Reading a nanobody interface on MLP-like protein 31

A glutamate offers its negative charge from a loop of MLP-like protein 31, the target from the mallow family (Malvaceae). The site around it also takes in strands and a helical face. All structures and binding effects described here come from computation, and none has been measured.

Target sequence: MAQIRKMERQVVIESPADKFYDAFRTKARWIPKMSNGIMTDGKLVQGDWNTVGAIRLWSYVSQGKTEMVKELYESVDDKNKKMVFKMVEGQVLSYYKSWRTVFNIMPFGQGSLVKWSMEFEKQNDDIPDPVEYADFLVTLAKNIDAYLLNV

Starting nanobody: QVQLVETGGGLVQAGGSLRLSCAASGNIFSIFFFGWYRQAPGKQRELVAAIIESGRTFYADSVQGRFTISRDNAKNAVYLQMNSLTPEDTAVYFCNALVGSSSSNPIARDYWGQGTQVTVSS

Residues are numbered sequentially along each chain, without an antibody numbering scheme. Every substitution is in the nanobody, and each mutant is compared with the parent sequence, meaning the best design up to that point.

1. Q: What does A108P do in CDR3? A: It gives a better predicted binder and is carried forward. The alanine's backbone hydrogen bond to target T139 gives way to proline packing against that residue, while nanobody I107 loses contact with target I38. The ring may repay these losses by covering more surface or stiffening the loop.

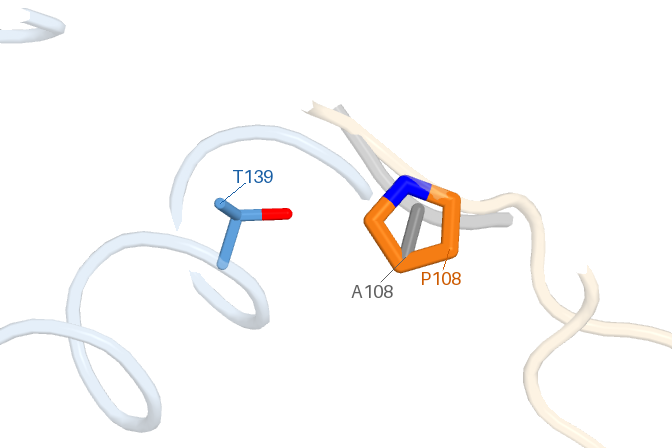
A108P beside target T139, with the old side chain in gray, the new one in orange and target residues in blue. Only one of the repeated predictions is pictured each time, with dashes for its possible hydrogen bonds; a bond that most other predictions lack is treated as absent in the text.

2. Q: How does R56N/P106S, spanning CDR2 and CDR3, fare? A: This is a far poorer predicted binder, with no reliable docked structure. In the parent sequence, R56 forms a salt bridge with target E14, whereas P106 only grazes target T139. Losing the charge pair is the likelier cause, though serine could also loosen CDR3.

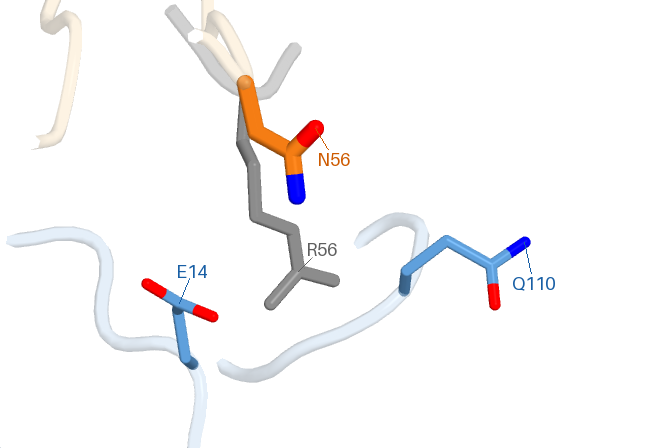
R56N with target E14 and Q110.

3. Q: What follows from I52L/P108L, in the same two loops? A: A better predicted binder results and becomes the parent sequence. L52 rests against target E14 as isoleucine did. L108 restores the backbone hydrogen bond to target T139 and reaches target K142, whose long hydrocarbon stem suits a leucine. Nanobody F32, Y37 and L98 also gain contacts, so the benefit may be shared.

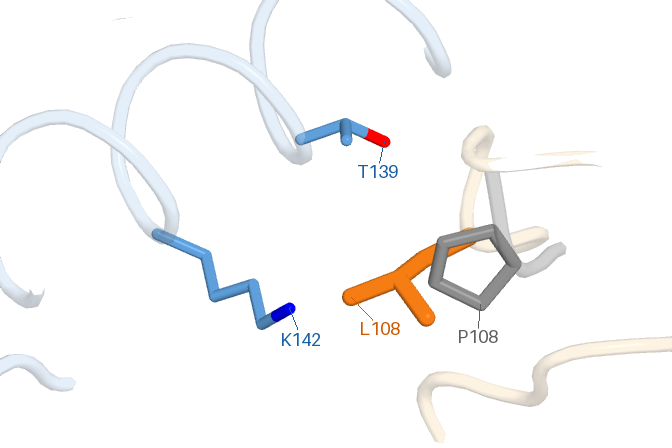
P108L with target T139 and K142.

4. Q: And F33G/L52D, in CDR1 and CDR2? A: The mutant is a much poorer predicted binder and cannot be placed with confidence. Glycine removes the ring that lay on target V12, and aspartate puts a negative charge where leucine met target E14. Lost packing and repulsion could both contribute.

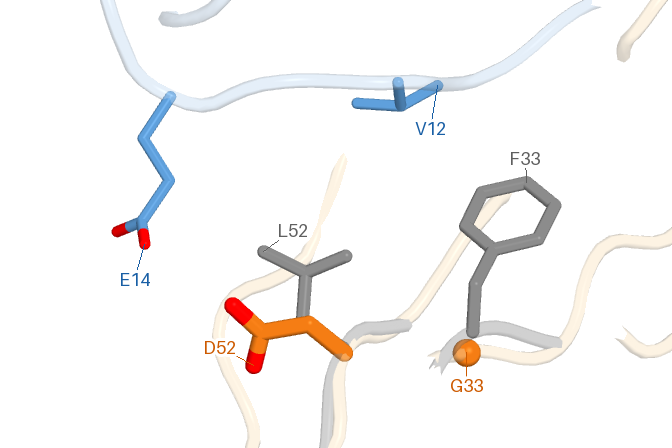
F33G/L52D laid onto the earlier design's pose, with target V12 and E14.

5. Q: What happens with R56V/Y59D, both in CDR2? A: The result is a far poorer predicted binder whose position on the target is uncertain. Valine cannot replace arginine's salt bridge to target E14. Y59 only brushed target F108 and G109, so suspicion falls mainly on position 56, although the added acid may matter too.

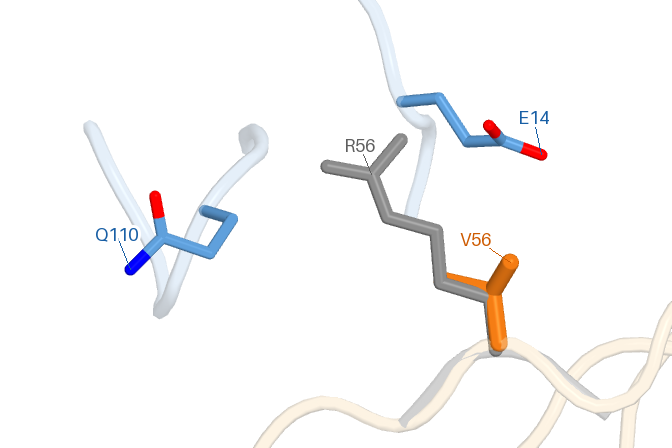
R56V with target E14 and Q110.

6. Q: How does CDR3 respond to I107N/L108V? A: It yields a much poorer predicted binder. I107 nestles among target I38, D135, F136 and T139, but asparagine only skims I38 and T139. V108 keeps the backbone hydrogen bond and the contact with target K142. The likely problem is therefore a polar amide in a largely hydrophobic patch.

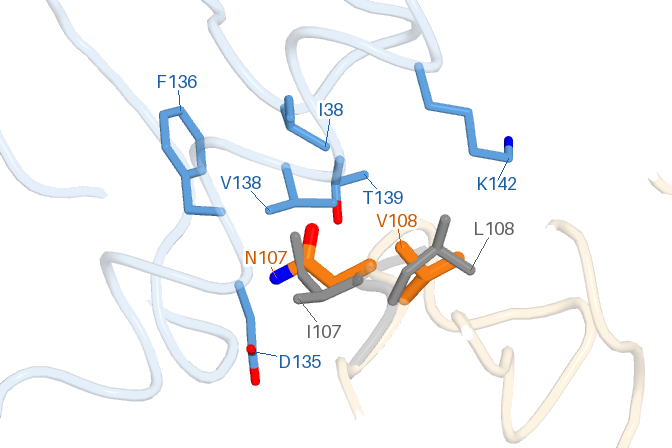
I107N/L108V with target I38, D135, F136, V138, T139 and K142.

7. Q: What comes of F29Y/F32H/F33D/F58L, across CDR1 and CDR2? A: Together they make a better predicted binder, and all are kept. D33 trades packing on target V12 for a salt bridge with target K142, which residue 32 no longer touches. Residue 29 remains off the interface. The smaller L58 keeps target F108 and Q110 but releases V12 and G111.

Nanobody L52 now covers target V12, while S54 hydrogen-bonds to target E14 and R56 to the backbone of target Q110. Some contacts fade, including the salt bridge from nanobody D110 to target R9. The new charge pair is a plausible benefit, but no substitution is tested alone.

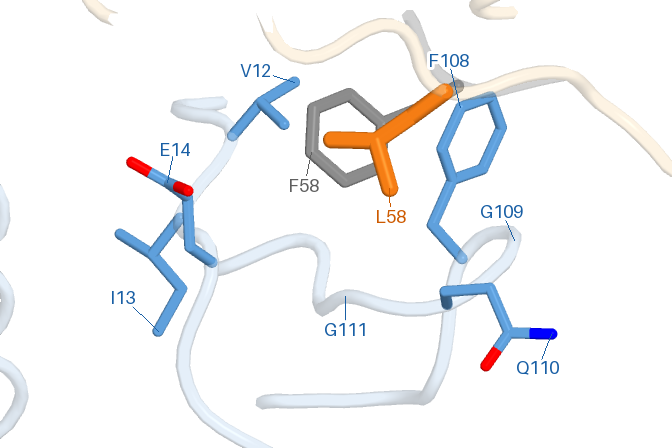
F58L among target V12, E14, F108, Q110 and G111.

8. Q: Does P106T in CDR3 make a difference? A: The mutant is a comparable predicted binder, so the parent sequence stays. Proline lies against target I38, while threonine only grazes I38 and T139. That packing appears to contribute little.

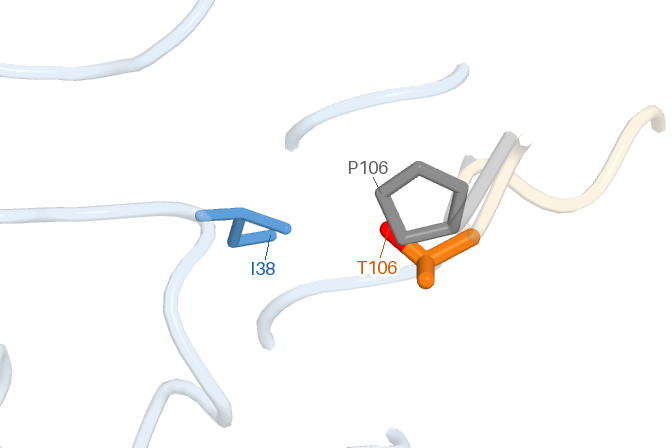
P106T beside target I38.

9. Q: What about S54A/R56F/L98Q/D110G, in CDR2 and CDR3? A: This set is a far poorer predicted binder, lacking a dependable pose. It removes the hydroxyl and the positive charge that engaged target E14. It also makes the leucine on target V138 and K142 polar and deletes the side chain against target R9. These effects cannot be separated.

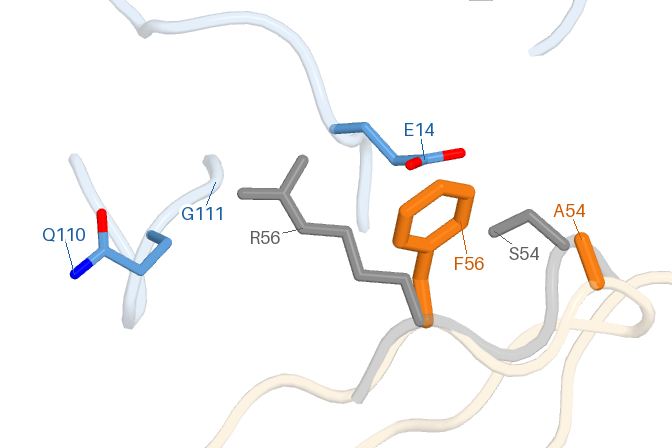
S54A/R56F laid onto the earlier design's pose, with target E14, Q110 and G111.

10. Q: How does D33F/R56K/L58V/I107V, touching all three CDRs, compare? A: It is a much poorer predicted binder, and no convincing complex emerges. Phenylalanine gives up the salt bridge to target K142, and the valines shorten side chains that reached target F108 and F136. Lysine retains the charge at 56 but lacks arginine's broad hydrogen-bonding head. Several modest losses may be adding up.

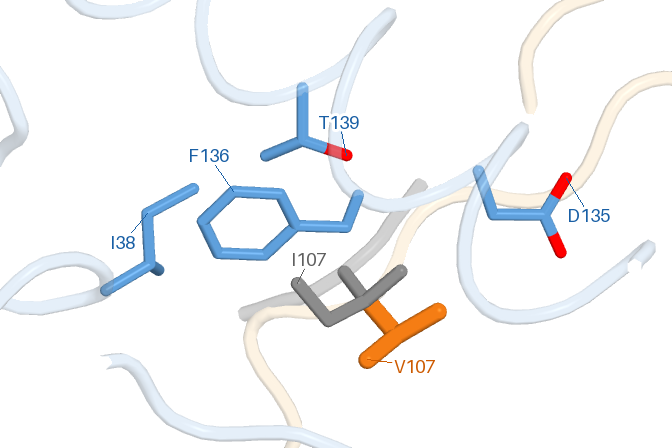
I107V laid onto the earlier design's pose, with target I38, D135, F136 and T139.

11. Q: Where does D33N/R56E/L58Y/Y59F, in CDR1 and CDR2, lead? A: It leads to a far poorer predicted binder with an unresolved binding mode. N33 removes the charge facing target K142, and E56 sets an acid where arginine paired with target E14. Those changes probably outweigh the aromatic substitutions near target F108.

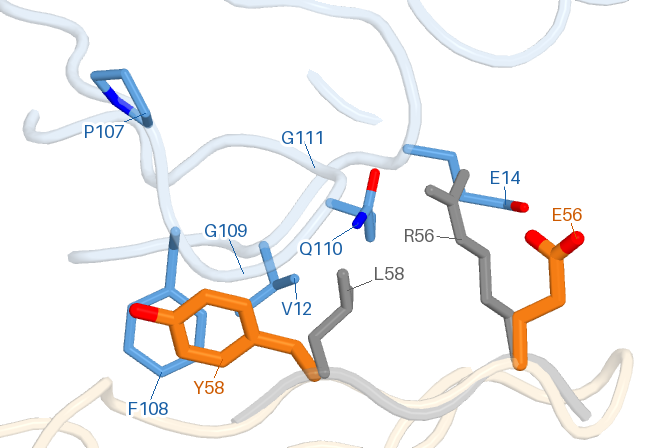
R56E/L58Y laid onto the earlier design's pose, with target V12, E14, F108 and Q110.

12. Q: What is the effect of L52Y/R56T in CDR2? A: The pair makes a much poorer predicted binder. Y52 packs along target V12, I13 and E14 and hydrogen-bonds to the backbone of the latter two. However, T56 scarcely reaches target E14, arginine's bond to target Q110 is gone, and nanobody S54 loses its hydrogen bond. The tyrosine's new contacts apparently cannot replace what arginine supplied.

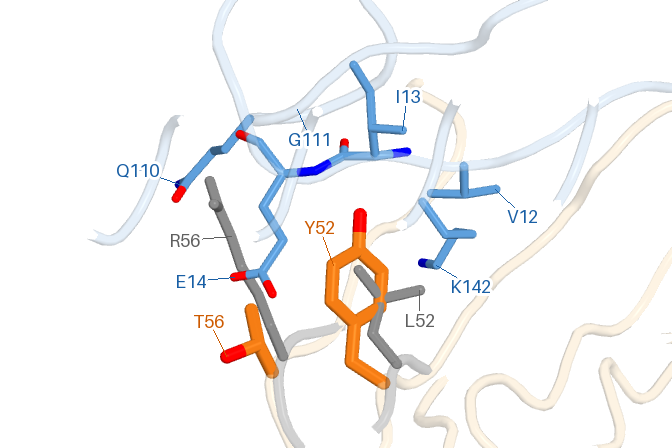
L52Y/R56T with target V12, I13, E14 and Q110.

13. Q: What does Y59M/L108I change in CDR2 and CDR3? A: The mutant is about as good a predicted binder as the parent sequence, which is retained. M59 stays at the fringe of target F108 and G109. I108 preserves the backbone hydrogen bond to target T139 and packs on T139 and K142. Gains and losses elsewhere seem to balance.

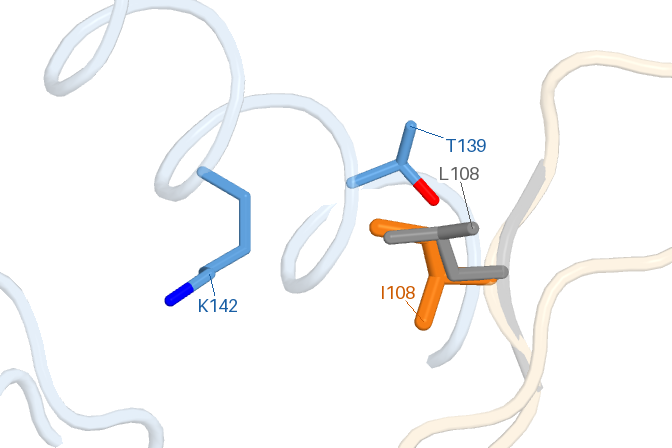
L108I with target T139 and K142.

14. Q: And E53D in CDR2? A: It leaves a similar predicted binder and is not adopted. Neither acid makes lasting contact with the target. Nanobody D110 regains its salt bridge to target R9 without evident benefit, suggesting that this pair matters little.

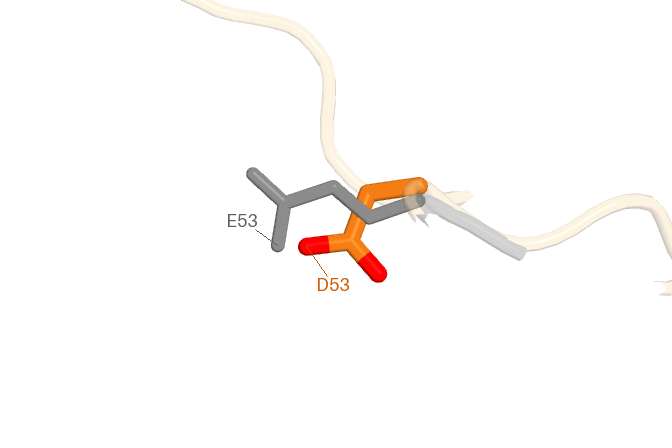
E53D, with no target residue close enough to be drawn.

15. Q: How does I107M/D110S play out in CDR3? A: A better predicted binder emerges, and both substitutions carry forward. M107 meets the same target residues as isoleucine (I38, D135, F136 and T139), and its flexible chain may fit them more comfortably. S110 largely withdraws from target R9. Nanobody Y37, L47 and R109 gain packing on target Q10, L113 and V131 respectively, while S54 loses its hydrogen bond. Neither substitution can be credited alone.

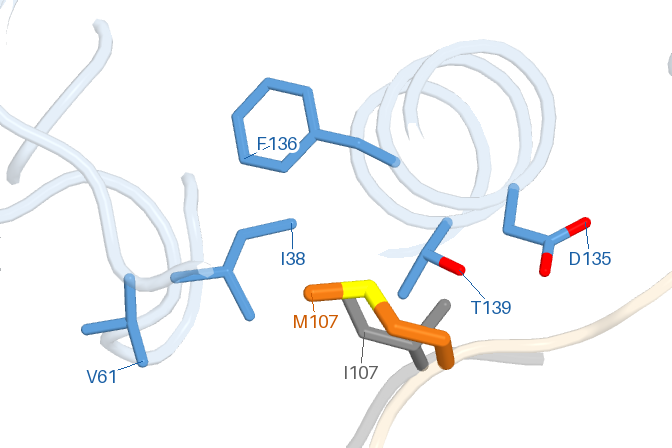
I107M among target I38, V61, D135, F136 and T139.

16. Q: What does S54K/R56N/Y59V/R109N bring to CDR2 and CDR3? A: It is a poorer predicted binder. K54 takes over the salt bridge to target E14, with N56 adding a hydrogen bond, which may explain why the complex holds together without arginine there. N109 reduces a salt bridge with target D135 to a hydrogen bond and leaves target V131. V59 stays peripheral, and nanobody M107 slips off target I38.

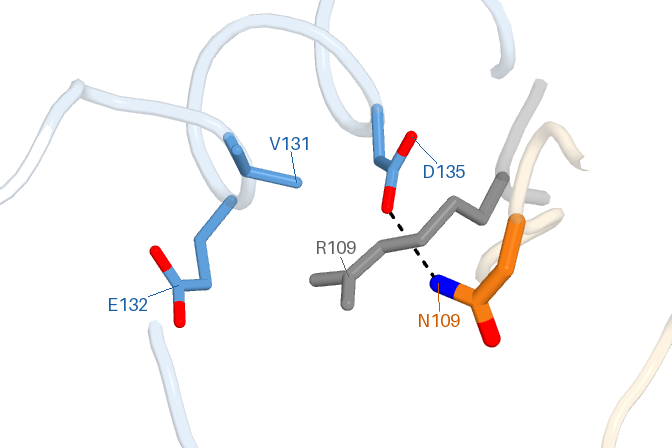
R109N with target V131, E132 and D135.

17. Q: How does S54E/Y59N in CDR2 turn out? A: As a predicted binder it is roughly level with the parent sequence, which stands. N59, like tyrosine, only brushes target F108 and G109. E54 brings a like charge close to target E14, and the contacts do not explain why this costs so little.

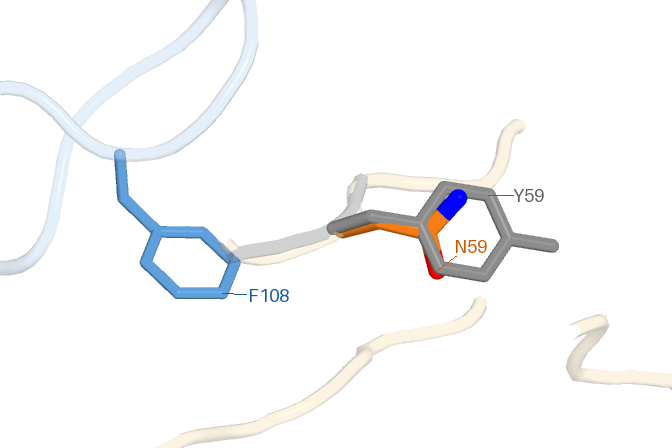
Y59N near target F108.

The best design overall is mutant 15, a far better predicted binder than the starting nanobody, with a confidently modelled interface. It carries F29Y/F32H/F33D/I52L/F58L/I107M/A108L/D110S.

Final nanobody: QVQLVETGGGLVQAGGSLRLSCAASGNIYSIHDFGWYRQAPGKQRELVAAILESGRTLYADSVQGRFTISRDNAKNAVYLQMNSLTPEDTAVYFCNALVGSSSSNPMLRSYWGQGTQVTVSS

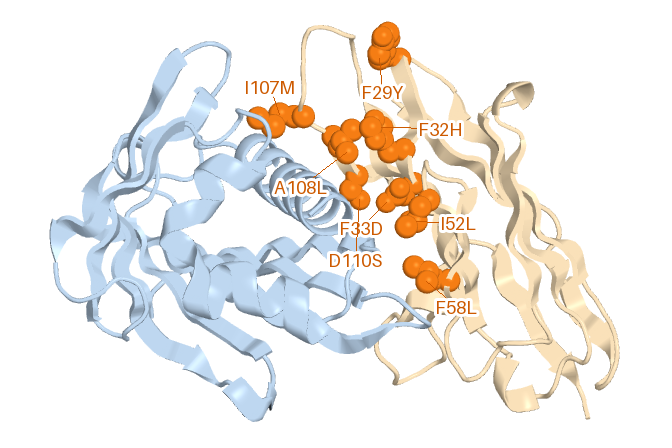
The final complex, with the target in pale blue, the nanobody in pale orange and side chains that differ from the start as orange spheres.

So what does this target want? The predictions favor arginine at nanobody position 56, pairing with target E14 and bonding to the backbone of target Q110. Every mutant that replaces it is a poorer predicted binder, though each has other substitutions too. On the helical face, they favor methionine or isoleucine at 107 against target I38 and F136, and an aliphatic residue such as leucine at 108, with its backbone bonded to target T139. D33 opposite target K142 and R109 opposite target D135 complete the charge pattern, although neither is tested in isolation.

The favored design also keeps nonpolar side chains at 50 and 52 over target V12, at 47, 58 and 60 around target F108, and at 98 on target V138. Positions 53, 54, 59 and 106 tolerate some variation, and a salt bridge to target R9 appears dispensable. The predictions argue against giving up R56, making 107 polar, or placing an acid at 52 or 56 beside target E14.